Mutations in a minibinder against a plant mitogen-activated protein kinase kinase

The target is a mitogen-activated protein kinase kinase from Mesangiospermae.

Target sequence: MEYIDMGTLETLAKNGVSLSEQLLSKICYQVLSGLEYLHSHKIIHRDLKPSNILIDSKMDVKISDFGVSKIMQRTLDPCNSYVGTCAYMSPERFDPDTYGSNYDGYAGDIWSLGLTLLELYMGHFPYLAPGQRPDWATLMCAICIGEPPRLPDGASESFRSFIDCCLQKDSSRRWSATQLLSHSFVSSVGRK

Starting binder, 64 residues: MRITRLQAIDLTRRALHLSAERVPVTDEDGNRGYGFLINIEVDGRWYELVVFRHKYNLREVPPQ

Computed backbone of the complex, before any changes:
Amino acid sequence: MEYIDMGTLETLAKNGVSLSEQLLSKICYQVLSGLEYLHSHKIIHRDLKPSNILIDSKMDVKISDFGVSKIMQRTLDPCNSYVGTCAYMSPERFDPDTYGSNYDGYAGDIWSLGLTLLELYMGHFPYLAPGQRPDWATLMCAICIGEPPRLPDGASESFRSFIDCCLQKDSSRRWSATQLLSHSFVSSVGRK
Amino acid sequence: MRITRLQAIDLTRRALHLSAERVPVTDEDGNRGYGFLINIEVDGRWYELVVFRHKYNLREVPPQ
């Protein structure tokens, strides 16, 4: 039974596994390539998160389950039980009246990417203590009211710069997938 | 009572109970939209925090 097989990055995130920057750079390059393709065709993923990133034993990475409904975006209800989906959403999706005067769905995907990479590096979800249970109100407060999470001490400056280019509360300050593909954190991978 | 974003961060981090709902809001400038009503319990005291367009308005309320 060695034909597995596509697993998801969710398993790694849930098990407290911390991934090296070298590995994350390779994963990130492939995810960005997928996002650039989608965005160049005017497709917004809307639900990028570890469970939607597939990886096999050869380290080949794919994005899955894209094209989530715009209705969920505009009608996100605090009483909704979509906590697992909400955790990776950008501030403007939670609070369009504050952050979304010019909502950019492409930039929303970039926020979700940055948060995913940060989680995989840290070995736990950045906004919560290890073992803390997420709920809608806690997530909304952390994402919308709080500051973007930061890499811990010891991470390279290149990786810190990359995360900062993704995790901006102002969506207009986030880099595009195309710009990120030329960022030093991933650009050397693409030439290998 | 208007509070700062840093005060809102501190209060929501210390909460033993948090819940939130989207609510219609009209601010003092007449801007209408949807904000958040956040119910907060800290140290046995209960608060409502209304968040709308970078404004944070807090009031203490009876226990729920």

All structures and effects on binding described here are computed estimates, and none has been tested by experiment.

The first trial is R5V, which computationally binds comparably to the reference, meaning the best design so far and at this point the starting binder. Arg5, in the binder's first helix, lies against target Ile145, hydrogen bonds to the backbone of Ile145 and Gly146, and forms a salt bridge with Glu147. It also sits near the like charge of target Lys169. Valine keeps only a faint contact with Ile145, so arginine's polar bonds may be offset by costs such as that repulsion. The reference is unchanged.

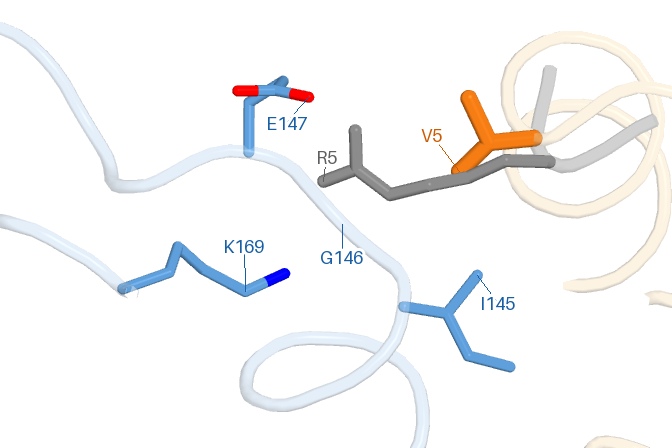
R5V, with the old side chain in gray, the new one in orange, and target Ile145, Gly146, Glu147 and Lys169 in blue. Each close-up shows one of several predicted models, with close polar atoms joined by dashes; the discussion ignores those that don't recur across predictions.

When I38F is introduced into the reference, predicted binding is weakened. Ile38, on the binder's second strand, rests against Met140 and Cys141 in a target helix. The phenylalanine variant cannot be placed reliably, so its contacts are unknown, but a rigid ring may be too bulky for the space that isoleucine fills.

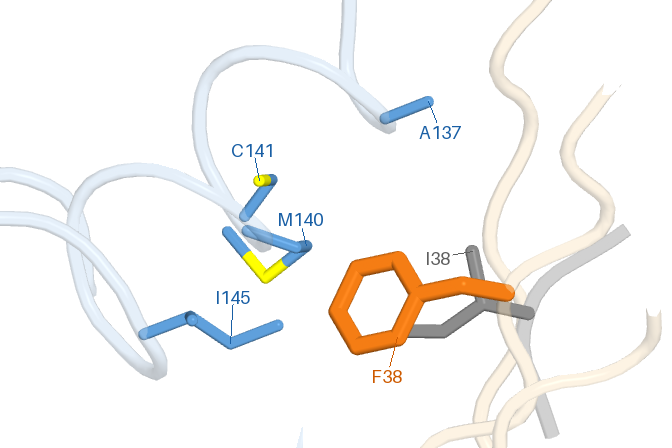
I38F beside target Ala137, Met140, Cys141 and Ile145.

The binder carrying A8M is predicted to underperform the reference by a wide margin. Ala8, in the first helix, only grazes target Ile145, and with methionine no dependable bound arrangement emerges. A light contact need not mean there is room to spare, and the longer side chain could crowd either the target or the binder's own fold.

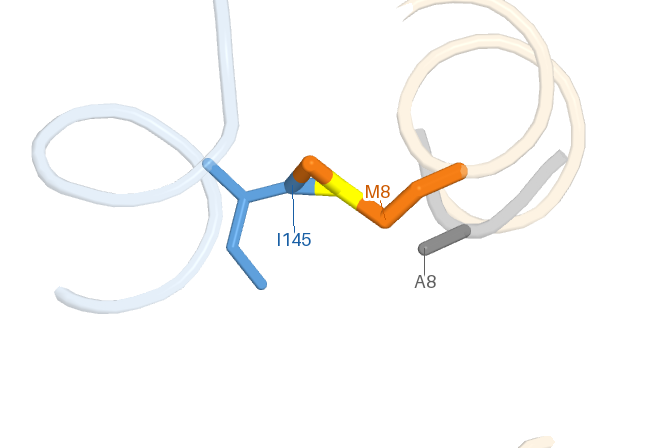
A8M beside target Ile145.

Against the reference, the G33Q variant loses on predicted affinity. Gly33, on the binder's second strand, is just within reach of target Asp97. The variant's position on the target is uncertain, and the slight original contact does little to explain the loss.

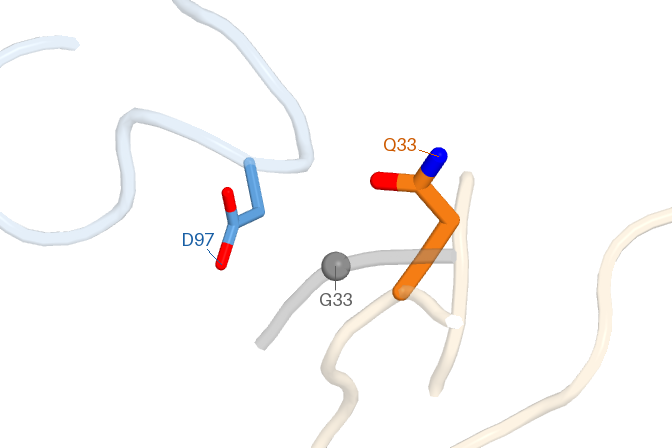
G33Q beside target Asp97.

The F36V variant looks, in the models, like a far worse binder than the reference. Phe36 extends from the second strand to meet target Phe94, Asp95, Trp136 and Met140, a largely aromatic and hydrophobic patch. Valine yields no trustworthy complex and is probably too short to cover that surface.

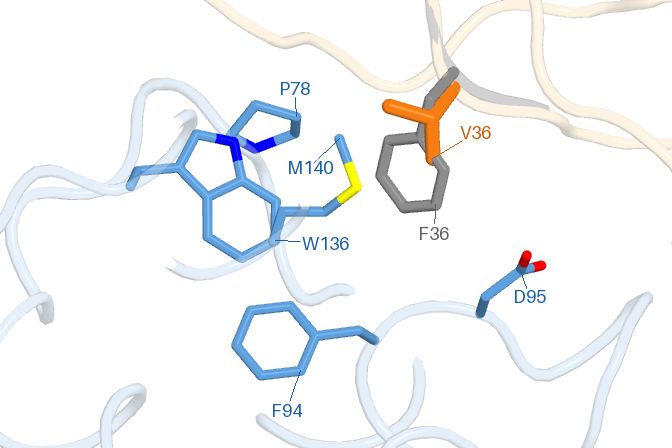
F36V laid onto the earlier design's pose, with target Pro78, Phe94, Asp95, Trp136 and Met140.

With T12F, the modeled association with the target seems to deteriorate. Thr12, in the binder's first helix, sits against target Cys141, whereas the phenylalanine variant has no well-defined placement. Cysteine is a reasonable partner for a hydrophobic group, so the likelier difficulty is the size of the ring.

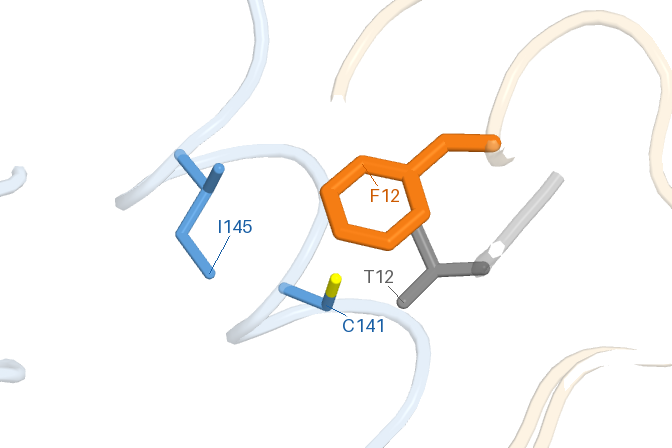
T12F beside target Cys141 and Ile145.

Computationally, the binder carrying R5F binds very unfavorably compared with the reference. It gives up arginine's bonds to target Ile145, Gly146 and Glu147, and no new contacts can be assigned with confidence. Valine loses the same bonds without a penalty, which points to the ring's bulk as the problem.

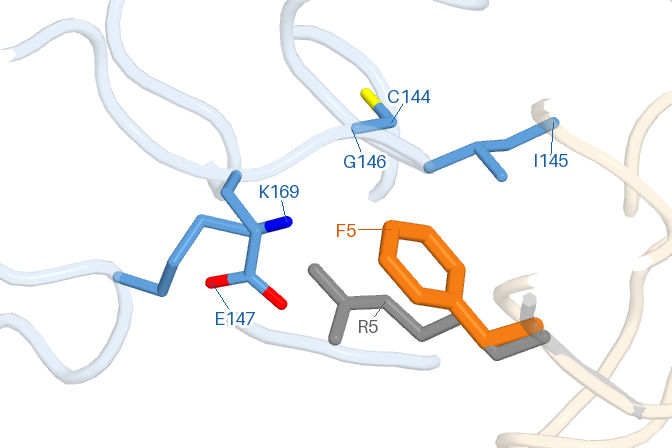
R5F laid onto the earlier design's pose, with target Cys144, Ile145, Gly146, Glu147 and Lys169.

When F36L is introduced into the reference, predicted binding is greatly weakened, and the bound arrangement becomes uncertain. Leucine is closer to phenylalanine in size than valine is, yet it too is a poor substitute. Hydrophobicity alone appears insufficient here, and the patch around target Phe94, Trp136 and Met140 may need a broad, flat ring.

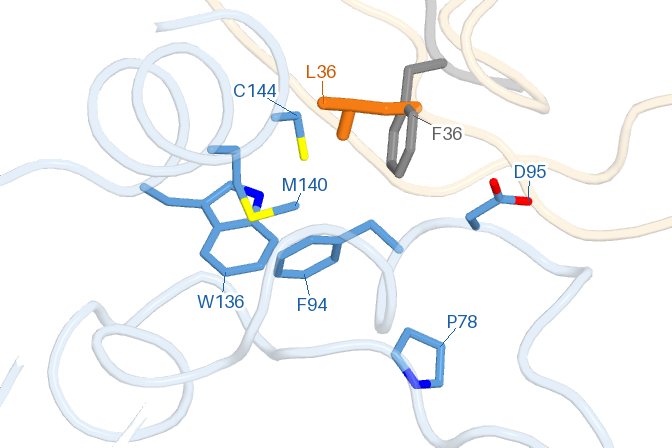
F36L among target Pro78, Phe94, Asp95, Trp136, Met140 and Cys144.

The binder carrying R5A is predicted to outperform the reference. Alanine gives up the backbone hydrogen bonds and the salt bridge to target Glu147, removes the charge near Lys169, and only brushes Ile145. Valine does the same, so contacts alone do not separate them. The order of alanine, then valine, then phenylalanine suggests that among uncharged side chains, smaller ones fit this helical site better. R5A is carried forward.

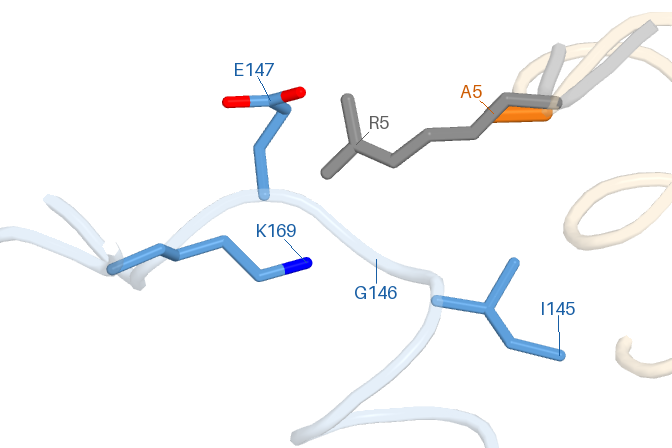
R5A beside target Ile145, Gly146, Glu147 and Lys169.

Against this new reference, the I9Y variant wins on predicted affinity. Ile9, a helical turn along from the binder's Ala5, contacts target Ile145 and Gly146. Tyrosine keeps these partners and also reaches Cys141 and Ala142. The gain plausibly comes from the ring covering more of the target helix, since no hydrogen bond to the target is seen for its hydroxyl. The reference becomes R5A+I9Y.

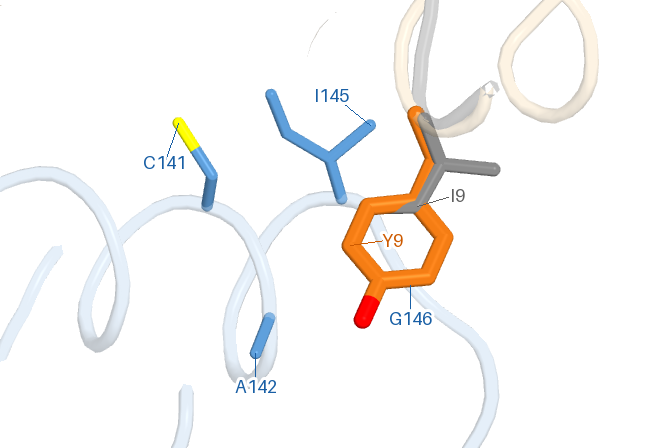
I9Y beside target Cys141, Ala142, Ile145 and Gly146.

The H54I variant looks, by prediction, like a much worse binder than the reference. His54, in a binder loop, lies against target Thr98 and Tyr99. Isoleucine loses Tyr99 and scarcely reaches Thr98. A flat, polar ring seems to suit these hydroxyl-bearing residues better than a branched aliphatic group does.

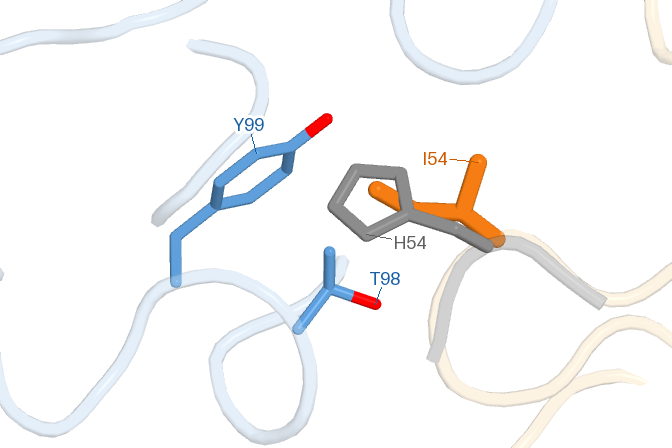
H54I beside target Thr98 and Tyr99.

With L18F, the computed association seems to deteriorate sharply. Leu18, on the binder's first strand, contacts target Ala137 in the reference, while the variant cannot be positioned with any certainty. The target's small alanine presumably allows a close approach that leaves little room for an aromatic ring.

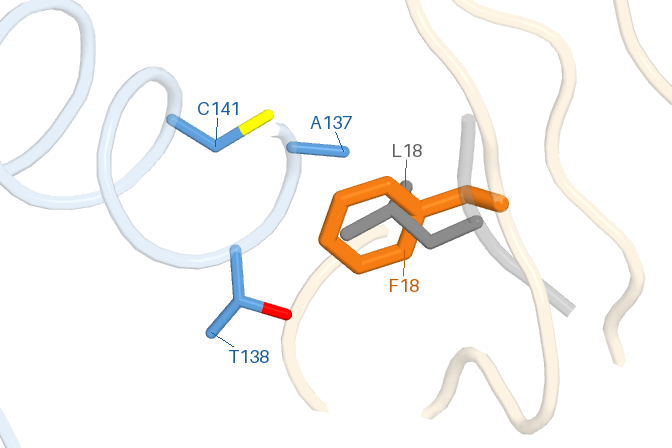
L18F laid onto the earlier design's pose, with target Ala137, Thr138 and Cys141.

Computationally, the binder carrying G33R binds comparably to the reference. Where glycine hardly meets target Asp97, arginine lies against it and forms a salt bridge, and binder Arg53 gains a hydrogen bond to the Asp97 backbone. These gains may only repay a cost of replacing glycine, which would also fit the earlier loss with neutral glutamine. The mutation is not kept.

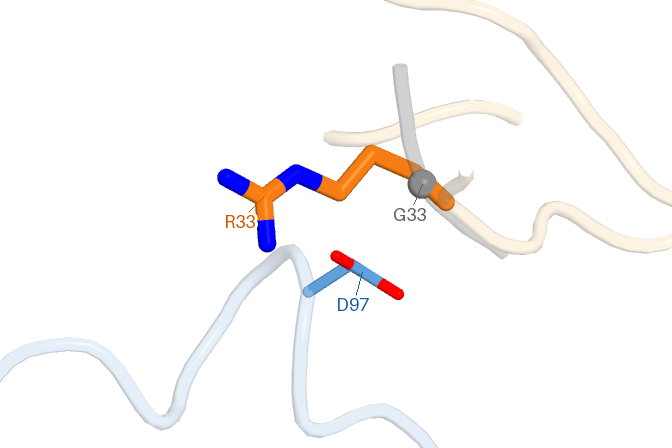
G33R beside target Asp97.

When Y56V is introduced into the reference, modeled binding is severely weakened. Tyr56, on the binder's fourth strand, leans on target Ile145, which binder Tyr9 also contacts. The valine variant gives no reliable complex, and its short side chain probably cannot supply the same hydrophobic cover.

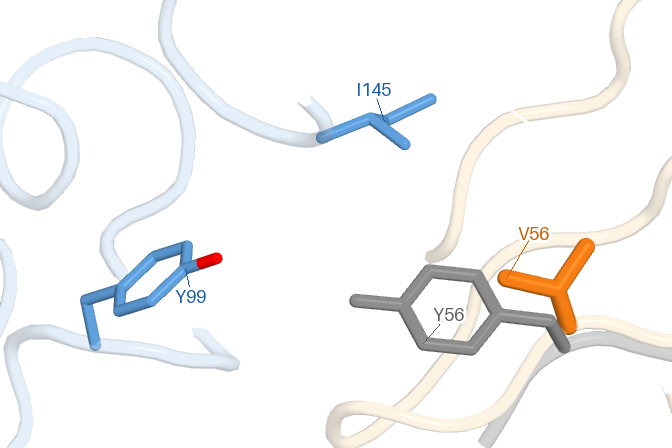
Y56V beside target Tyr99 and Ile145.

The binder carrying T12F, now on the R5A+I9Y background, is predicted to underperform the reference greatly. Threonine still contacts target Cys141, and phenylalanine again leaves the placement unresolved. The other changes in the first helix apparently have not made room for a ring here.

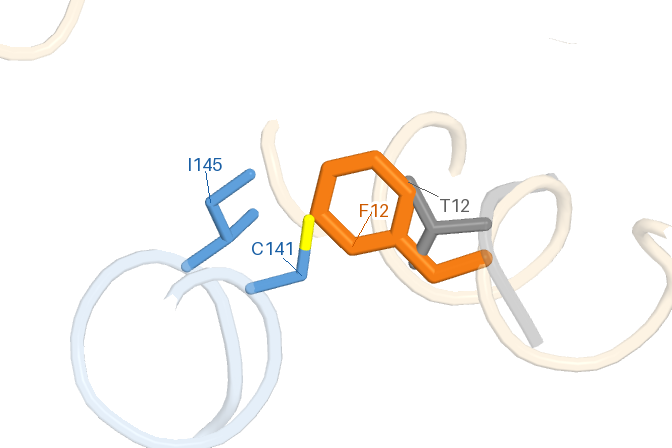
T12F laid onto the earlier design's pose, with target Cys141 and Ile145.

Against the reference, the L18Q variant loses heavily on predicted affinity. Leucine makes a nonpolar contact with target Ala137, and the glutamine variant has no convincing bound position. Burying an amide against a methyl group would likely be costly. Together with L18F, this suggests that both shape and hydrophobicity matter at binder position 18.

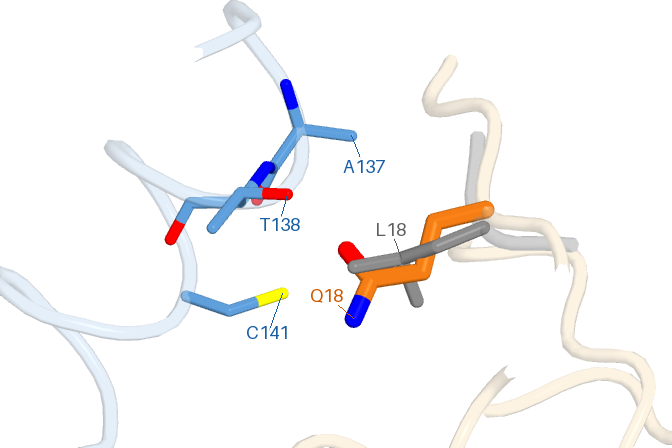
L18Q laid onto the earlier design's pose, with target Ala137, Thr138 and Cys141.

The V51K variant looks, in the models, like a better binder than the reference. Val51, on the binder's third strand, makes only glancing contact with target Ile145. Lysine packs against Ile145, forms a salt bridge with target Asp95 and hydrogen bonds to Thr98. Its hydrocarbon stem and charged tip seem well matched to this boundary between nonpolar and acidic surface. V51K is carried forward.

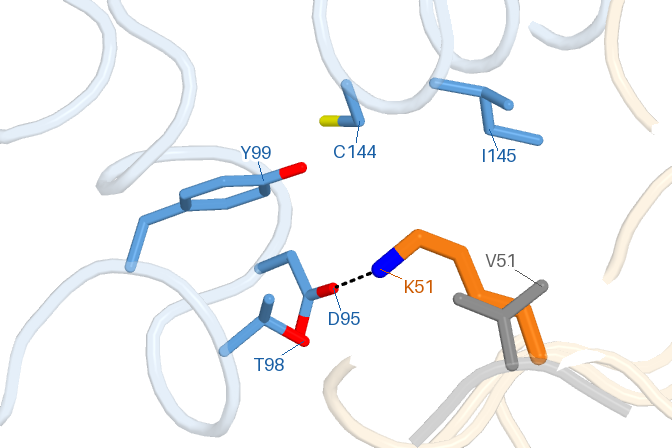
V51K among target Asp95, Thr98, Tyr99, Cys144 and Ile145.

The best design overall is R5A+I9Y+V51K. It is predicted to bind far better than the starting design, and its interface is modeled with confidence.

Final binder: MRITALQAYDLTRRALHLSAERVPVTDEDGNRGYGFLINIEVDGRWYELVKFRHKYNLREVPPQ

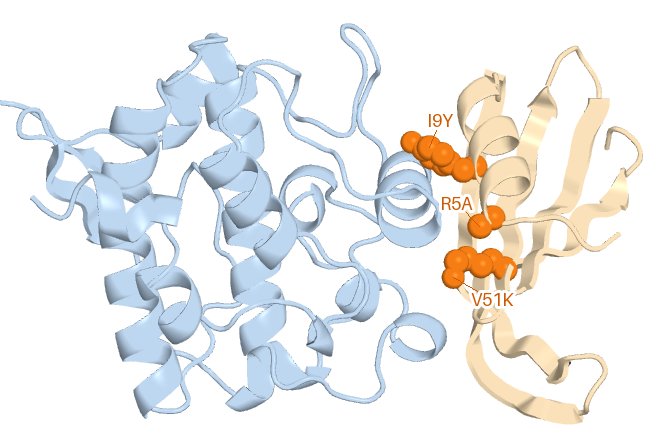
The whole final complex, with the target in pale blue, the binder in pale orange, and the side chains of R5A+I9Y+V51K as orange spheres.

The predictions favor a binder that covers the target's surface from Trp136 to Gly146 with closely fitted, mostly hydrophobic side chains. Aromatic rings are preferred at binder position 36, against target Trp136 and Met140, and at positions 9 and 56, around target Ile145. More modest side chains suit the contacts with target Ala137 and Cys141, where the binder's Thr12, Leu18 and Ile38 each fare better than phenylalanine. Alanine is the best of the residues tried at binder positions 5 and 8.

On the polar side, the predictions favor binder Lys51 reaching target Asp95 and Thr98, with His54 also resting on Thr98. Binder Arg22 forms a salt bridge with target Asp97, Tyr34 and Arg53 make backbone hydrogen bonds to Asp97 and Thr98 respectively, and binder Ala20 meets target Trp136 and Ala137, though no trial varies these positions. The models argue against adding bulk at binder positions 8, 12, 18 and 38, placing a ring at 5, making 18 polar, or trading the rings at 36, 54 and 56 for aliphatic groups. As binder positions 5 and 33 show, a salt bridge alone does not assure better predicted binding.